Biochemist: What is the target, and where does the antibody sit?

Structural biologist: It is a secreted protein, or possibly one domain of it. The antibody Fv is modelled against a patch of strands and loops that mixes acidic and hydrophobic side chains. All structures and outcomes here are computed, and none has been measured.

Biochemist: The target sequence is: MSIHTRPWRLPLAALLLGLSGAALAHNPICECEEVQAGEIRCKGGFSDGSGAPGVTLDVIGYDEQILVPGKLGADSTLTFKRPDGEFYVLFDAGPGHVVEIDHADIAAP

The starting Fv, numbered sequentially along each chain, is: VH: QVQLVQSGAEVKKPGSSVKVSCKASGYGPFMGLISWVRQAPGQGLEYLGYILSVKGWINYNEKFKGRVTITADKSTSTAYMELSSLRSEDTAVYYCARNFVSTIYEGWFAVWGQGTMVTVSS VL: DVVMTQSPLSLPVTLGQPASISCRSSQSLLDSDGNNYLNWFQQRPGQSPRRLIYKASNRASGVPDRFSGSGSGTDFTLKISRVEAEDVGVYYCMQDLQLPLTFGQGTKLEIK

Here is the predicted structure of the unmutated complex.
């Protein structure tokens, strides 16, 4: 086992994603809509056209408590019941790469 | 429509510390990710760090590691920046800022607080 | 850290004339998505900074269309097509590709 082995096997995956030694930044995109009364569906992704399956998407009260913890599914979406009161949705693709969507920006029926 | 309201100006002696607050108000007054930036008189802008309290994430610019402490009080939706071991060169306006609330990423520092002047002098 | 260098540092402009501010980064700000992670901010005298441009060329909400950004990689430009009196202030470029976030030293725009 080499003590100088960089995780170059991971850079092989990064090269397949087109990240040529640059920071591994994906610019996140998240869009939420009310698909029927009391149900919100969010779809996440990145500006390079990739999806965001398994990426954390949390629904957070204005008191900074997690109301609905979640992860995007294989289709890069998550559907949840609209919480009562004031909240925001946090698309969490890692430190420095978050999208915050206020509940007032998600249309109600 | 969201506003970041900061605590008032402070005058401090060298060697002491200062704690500046930043509270969201108006429409969409959640804390979210809060960043801190400073500006010495007649000088440019300098990033200090950020906090995302709901995730427990904190980042410090390594230039200030050991002197800057960023915290949050979830019950009041207020972020704090504390700078210790103050020196005269820490005299600056200290700003908090929040990312733009949108369905797409539009970059850092979309909304700025009014600034807090911290003067360090004997 | 990514070093951001602006020129000129002082820019006197006649009202109604165009203005142009250059920003150079010490390393490429171009991401694999084809976007450049470069922002422009305006700071009017006595005010907090205000974002003008993100991703090199996108105007932030509420910013007049006389402001435009361009450039790629390491070289970027902010242009004001016709300078107005309210455009007086200091302009900063900033990169948000990687932490720590870093700013240029600023360009003071003033009416001559």
């Amino acid at each position: 086992m080499s003590i100088h082995t960089r995780p170059w096997r991971l850079p092989l995956a990064a090269l397949l994603l087109g990240l040529s030694g640059a920071a591994l930044a994906h610019n996140p995109i998240c869009e939420c809509e009310e698909v029927q009364a009391g149900e919100i569906r969010c779809k996440g992704g990145f500006s390079d056209g990739s999806g965001a399956p398994g990426v954390t998407l949390d629904v957070i009260g204005y008191d900074e408590q997690i109301l609905v913890p979640g992860k995007l599914g294989a289709d890069s979406t998550l559907t949840f019941k609209r919480p009562d009161g004031e909240f925001y949705v946090l698309f969490d693709a890692g430190p420095g790469h978050v999208v915050e969507i206020d509940h007032a920006d998600i249309a109600a029926p | 429509q969201v506003q970041l309201v900061q605590s008032g100006a402070e005058v401090k002696k060298p060697g002491s510390s200062v704690k500046v607050s930043c509270k969201a108000s108006g429409y969409g007054p959640f804390m979210g990710l809060i960043s801190w930036v400073r500006q010495a008189p007649g000088q440019g802008l300098e990033y200090l760090g950020y906090i995302l309290s709901v995730k427990g994430w904190i980042n410090y610019n390594e230039k200030f590691k050991g002197r800057v402490t960023i915290t949050a009080d979830k019950s009041t939706s207020t972020a704090y920046m504390e700078l210790s071991s103050l020196r005269s060169e820490d005299t600056a306006v200290y700003y908090c800022a929040r990312n733009f609330v949108s369905t797409i990423y539009e970059g850092w520092f979309a909304v700025w607080g009014q600034g807090t002047m911290v003067t360090v002098s004997s | 850290d990514v070093v951001m260098t602006q020129s000129p540092l002082s820019l006197p402009v006649t009202l109604g004339q165009p203005a142009s501010i250059s920003c150079r980064s010490s390393q490429s700000l171009l991401d694999s998505d084809g976007n450049n992670y470069l922002n422009w901010f305006q700071q009017r005298p006595g005010q907090s900074p205000r974002r003008l441009i993100y991703k090199a060329s996108n105007r932030a909400s509420g910013v007049p269309d006389r402001f435009s950004g361009s450039g790629s990689g390491t070289d970027f430009t902010l242009k004001i097509s016709r300078v107005e009196a309210e455009d007086v202030g200091v302009y900063y470029c900033m990169q948000d590709l990687q932490l720590p976030l870093t700013f240029g030293q600023g360009t003071k725009l003033e009416i001559k």

Each round alters the best design so far, the reference. What happens with VL D31W?

Structural biologist: This CDR-L1 aspartate has no stable target contact. The substitution is predicted to be severely damaging. No reliable pose emerges, so the contacts cannot tell us why.

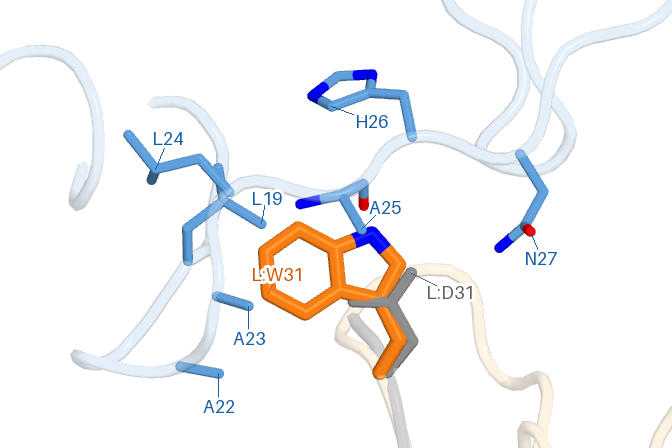
VL D31W overlaid on the reference pose near target A23, L24, A25 and H26, with the old side chain gray, the new one orange and target residues blue. In every panel, a dashed line is a polar contact in that particular model; only those that persist from model to model count as bonds in the text.

Biochemist: And VL N35I, in the same loop?

Structural biologist: The asparagine also lacks a steady partner. The variant outperforms the start in silico and becomes the reference. Isoleucine only grazes target S47, but VL D31 now reaches target A25 and H26, and VH W108 meets target L24. Although CDR-H3 loses backbone hydrogen bonds, these changes suggest an indirect benefit.

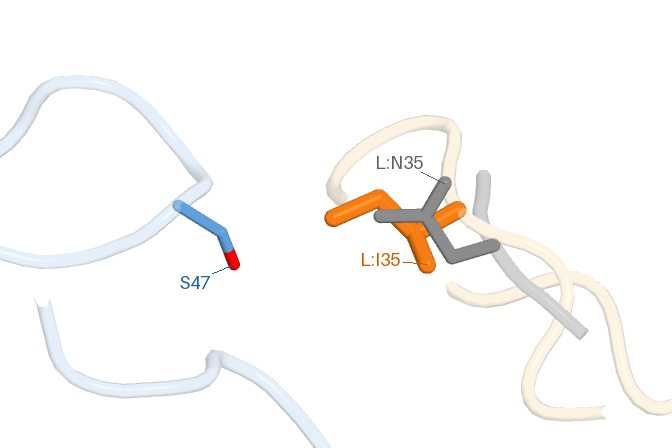
VL N35I beside target S47.

Biochemist: What about VH M31D?

Structural biologist: This CDR-H1 methionine rests against target E64 and hydrogen-bonds to it through its backbone. Predicted affinity decreases sharply, with no dependable pose. Placing a carboxylate beside that glutamate probably causes repulsion.

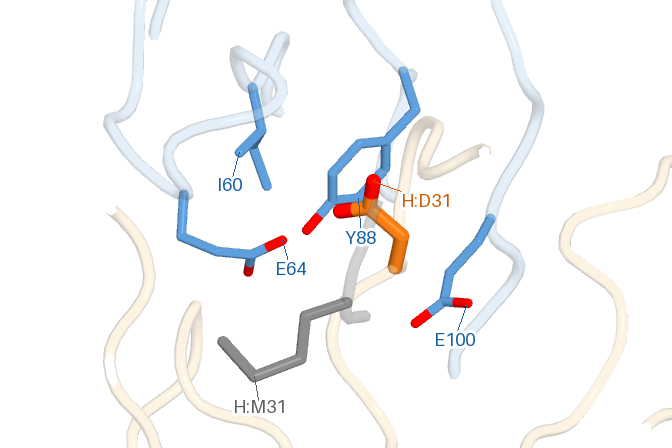
VH M31D overlaid on the reference pose near target I60, E64, Y88 and E100.

Biochemist: How does VL Y37N fare?

Structural biologist: The CDR-L1 tyrosine lies against target A25 and N27 and hydrogen-bonds to the backbone of H26 and N27. Replacing it is predicted to be advantageous, giving a new reference. Asparagine just brushes target N27, while VH S102 and T103 gain backbone pairing with target E100 and C30, and VH I104 meets target I29. Some contacts elsewhere go, but removing the ring may let CDR-H3 settle against the strands.

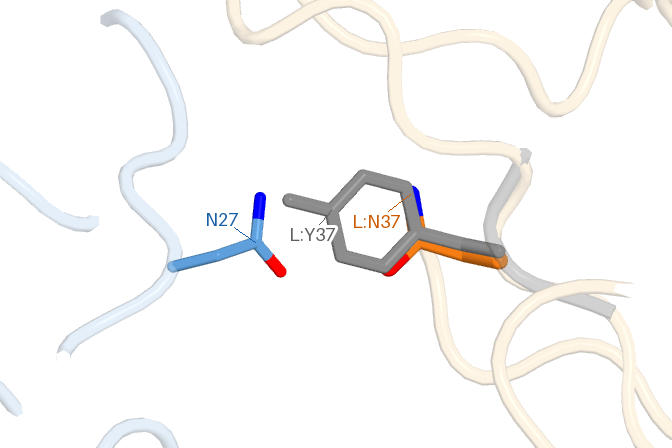
VL Y37N near target N27, with the earlier binder overlaid on the new pose.

Biochemist: What does VH Y105E do?

Structural biologist: This CDR-H3 tyrosine packs against target P28 and H97, pairs backbones with P28, and hydrogen-bonds to the backbone of G96. The variant underperforms badly in silico and cannot be placed with confidence. Losing the ring's packing is a plausible cause.

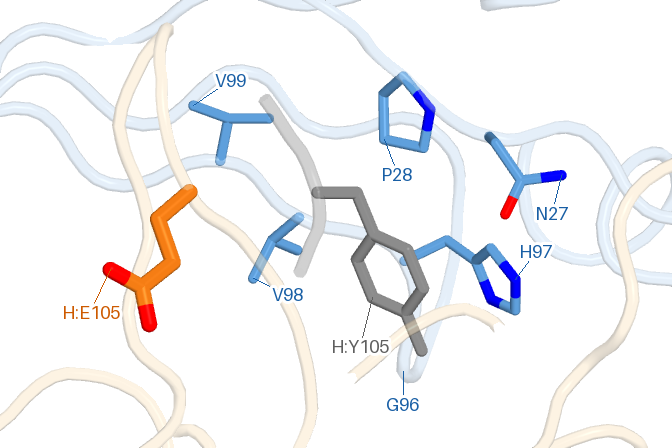
VH Y105E overlaid on the reference pose near target P28, G96 and H97.

Biochemist: And the opposite charge, VH Y105R?

Structural biologist: It replaces the same tyrosine beside target P28, G96 and H97. Predicted affinity again decreases steeply, without a credible pose. Neither charge substitutes for the ring, which suggests that its shape matters.

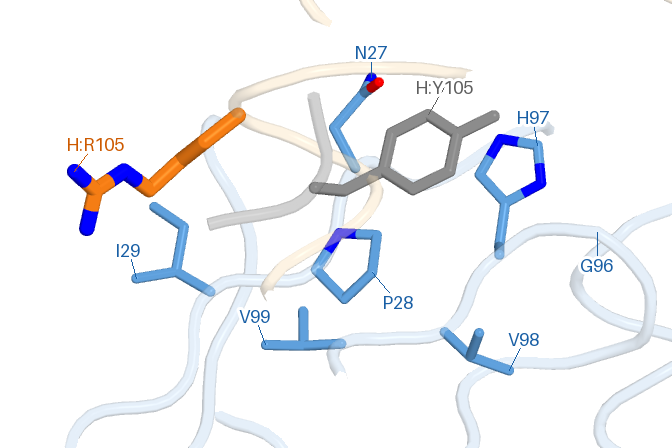
VH Y105R overlaid on the reference pose near target P28, G96 and H97.

Biochemist: What about VL S32D?

Structural biologist: The CDR-L1 serine touches target L24 and hydrogen-bonds to the backbone of A25. This variant underperforms in silico. Aspartate holds no lasting contact, and VH I104 loses target I29. Another negative charge between VL D31 and D33 may unsettle the loop.

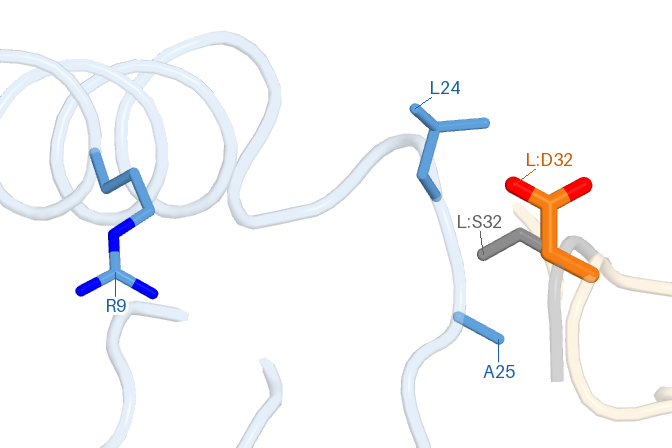
VL S32D with target R9, L24 and A25.

Biochemist: What comes of VH K55R?

Structural biologist: This CDR-H2 lysine forms salt bridges with target D58 and D92 and leans on L90 and D92. Predicted affinity increases, and the variant becomes the reference. Arginine keeps the bridges and the L90 packing. It gains no new partner, though its broad guanidinium group may span the aspartates better.

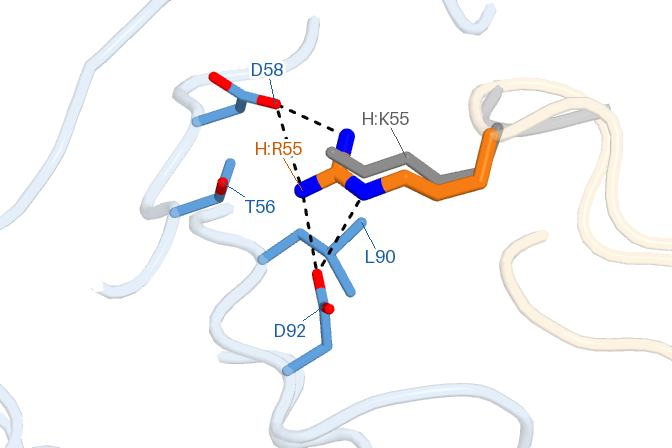
VH K55R with target T56, D58, L90 and D92.

Biochemist: And VH V101Q?

Structural biologist: The CDR-H3 valine sits against target I101 and D102. The substitution is predicted to be advantageous and is carried forward. Glutamine only skims target E100 and D102. Elsewhere, VH Y27 gains packing with target D105, and VH S53 hydrogen-bonds to target E64 as VH M31 loses contact with it. A polar residue may suit these acidic surroundings, though the benefit could be indirect.

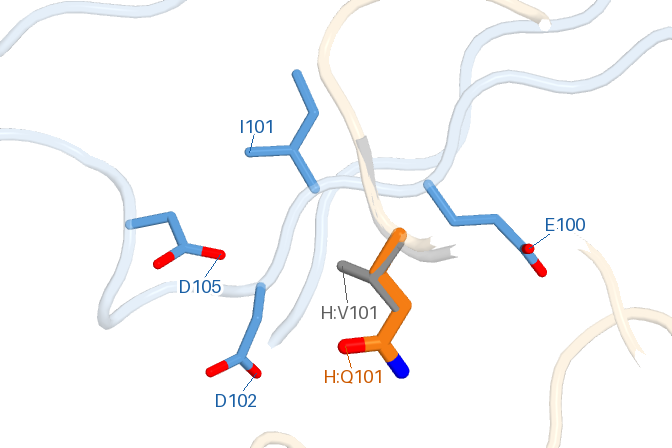
VH V101Q with target E100, I101, D102 and D105.

Biochemist: How about VL K55E?

Structural biologist: This lysine, in CDR-L2, makes only glancing contact with target N27. The variant underperforms the reference by a wide margin in silico. Glutamate hydrogen-bonds to N27, but the pose shifts, separating VH Y27 from target D105 and VH L33 from target G96. Those losses seem to outweigh the local gain.

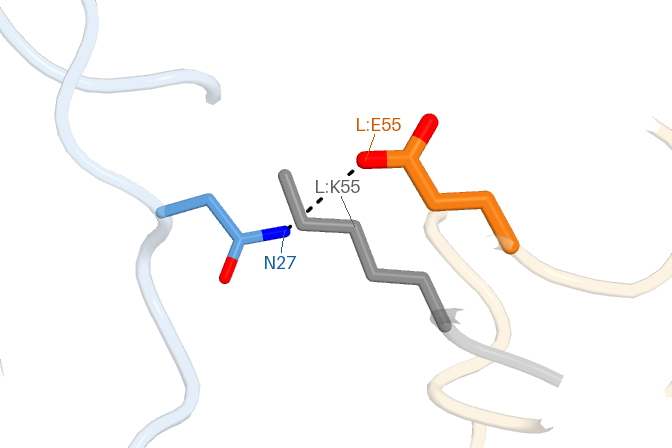
VL K55E beside target N27.

Biochemist: What happens with VH P29A?

Structural biologist: The CDR-H1 proline packs against target Y62. Predicted affinity decreases. Alanine scarcely reaches Y62, and VH Y27 loses its packing with target A104 and D105. Proline probably both shapes the loop and offers a surface for the aromatic ring.

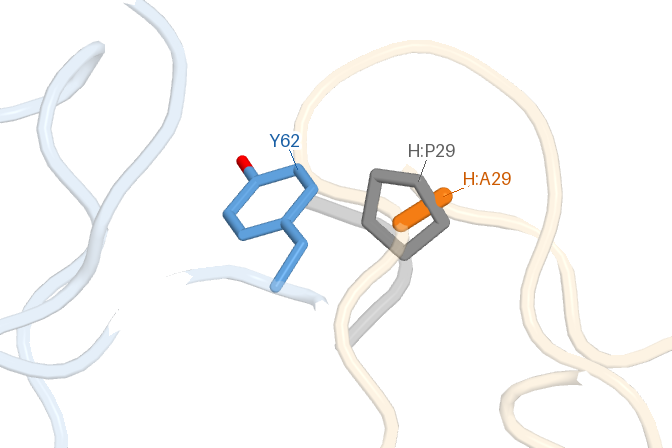
VH P29A beside target Y62.

Biochemist: And VH R98Y?

Structural biologist: This arginine at the base of CDR-H3 forms a salt bridge with target E100. The substitution is predicted to be highly damaging, leaving no trustworthy pose. The likely reason is that tyrosine cannot replace the charge pairing.

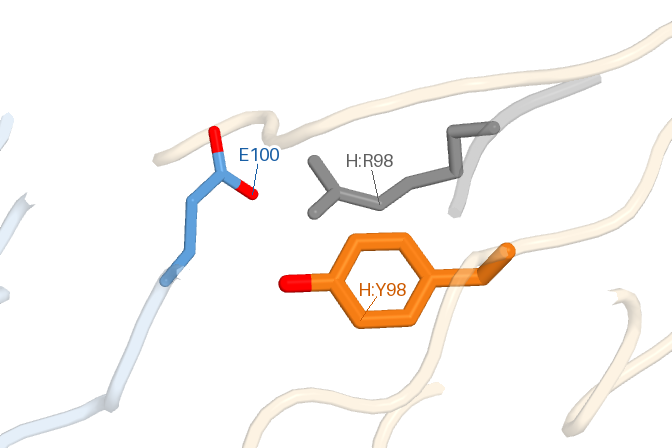
VH R98Y with target E100.

Biochemist: What does VL S32R do?

Structural biologist: In the current reference, the serine only grazes target A25. Arginine is predicted to be tolerated, with about the same affinity, so the reference stays. It lies along target L24, A25 and H26, but the cost of ordering a flexible side chain may offset that contact.

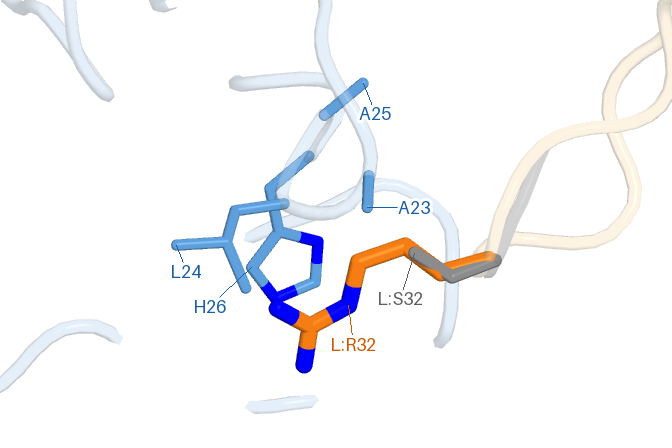
VL S32R with target A23, L24, A25 and H26.

Biochemist: How does VH S102W fare?

Structural biologist: The CDR-H3 serine pairs its backbone with that of target E100. Predicted affinity decreases greatly. Tryptophan loses that hydrogen bond and touches target V99, E100 and I101 only lightly. Its bulk probably holds the loop off the strand.

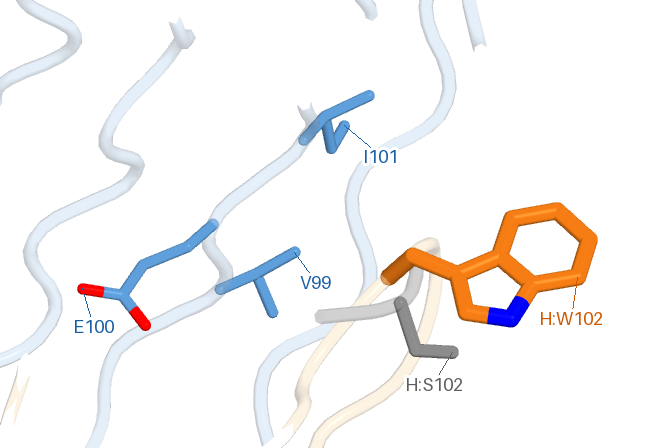
VH S102W with target V99, E100 and I101.

Biochemist: What about VH Y105N?

Structural biologist: The tyrosine now packs against target N27, P28 and H97, still pairing backbones with P28. The variant underperforms heavily in silico. Asparagine keeps the P28 contacts and hydrogen-bonds to the backbone of target V98, but loses N27 and H97. Together with glutamate and arginine, this points to a need for the ring's broad packing.

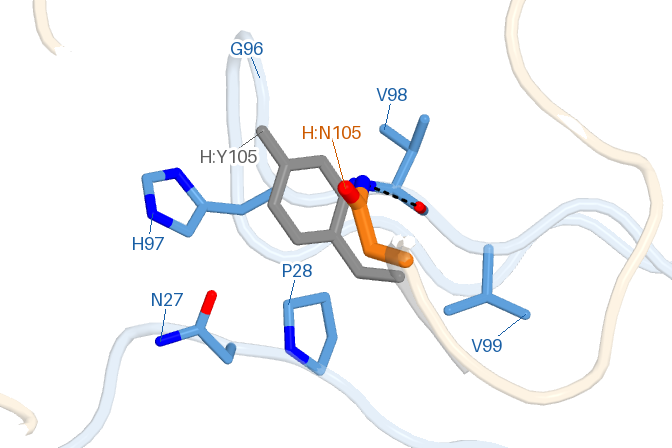
VH Y105N with target N27, P28, H97 and V98.

Biochemist: And VH T103Y?

Structural biologist: This CDR-H3 threonine pairs backbones with target C30 and touches E31. Predicted affinity is essentially unchanged, and the reference stands. Tyrosine keeps those contacts and adds target I29, while VL D33 loses a hydrogen bond to target S47. The backbone may matter more here than the side chain.

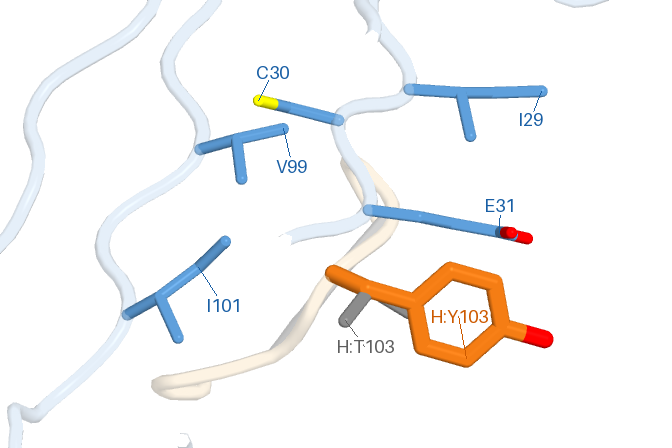
VH T103Y with target I29, C30 and E31.

Biochemist: Which design comes out best overall?

Structural biologist: The one combining VL N35I and Y37N with VH K55R and V101Q. It far outperforms the start in silico, with a confidently predicted interface. Its sequence is: VH: QVQLVQSGAEVKKPGSSVKVSCKASGYGPFMGLISWVRQAPGQGLEYLGYILSVRGWINYNEKFKGRVTITADKSTSTAYMELSSLRSEDTAVYYCARNFQSTIYEGWFAVWGQGTMVTVSS VL: DVVMTQSPLSLPVTLGQPASISCRSSQSLLDSDGINNLNWFQQRPGQSPRRLIYKASNRASGVPDRFSGSGSGTDFTLKISRVEAEDVGVYYCMQDLQLPLTFGQGTKLEIK

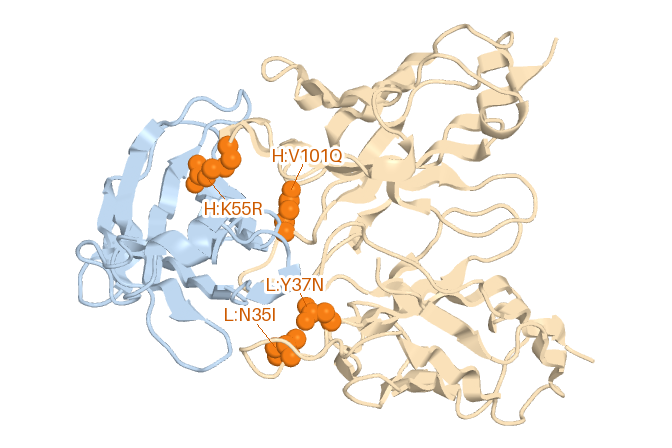
The final complex, with the target pale blue, the binder pale orange and side chains that differ from the start as orange spheres.

Biochemist: So what does this target want from a binder?

Structural biologist: The predictions favor positive charges facing its carboxylates: arginine at VH 55 for target D58 and D92, and at VH 98 for target E100. They favor ring packing, with VH P29 against target Y62 and VH Y105 against target P28 and H97. VH F30 and W57 also provide aromatic contacts, though no round tests them.

CDR-H3 pairs backbones with the target's strands, apparently needing a small residue at VH 102 while accepting threonine or tyrosine at VH 103. Glutamine at VH 101, isoleucine at VL 35 and asparagine at VL 37 are preferred despite little direct contact, perhaps because they help other residues settle.

The predictions argue against acidic substitutions at VH 31, VL 32 and VL 55, tryptophan at VL 31 or VH 102, and trading the ring of VH Y105 for a charged or small polar side chain. A new local contact is not enough if the rest of the modelled interface pays for it.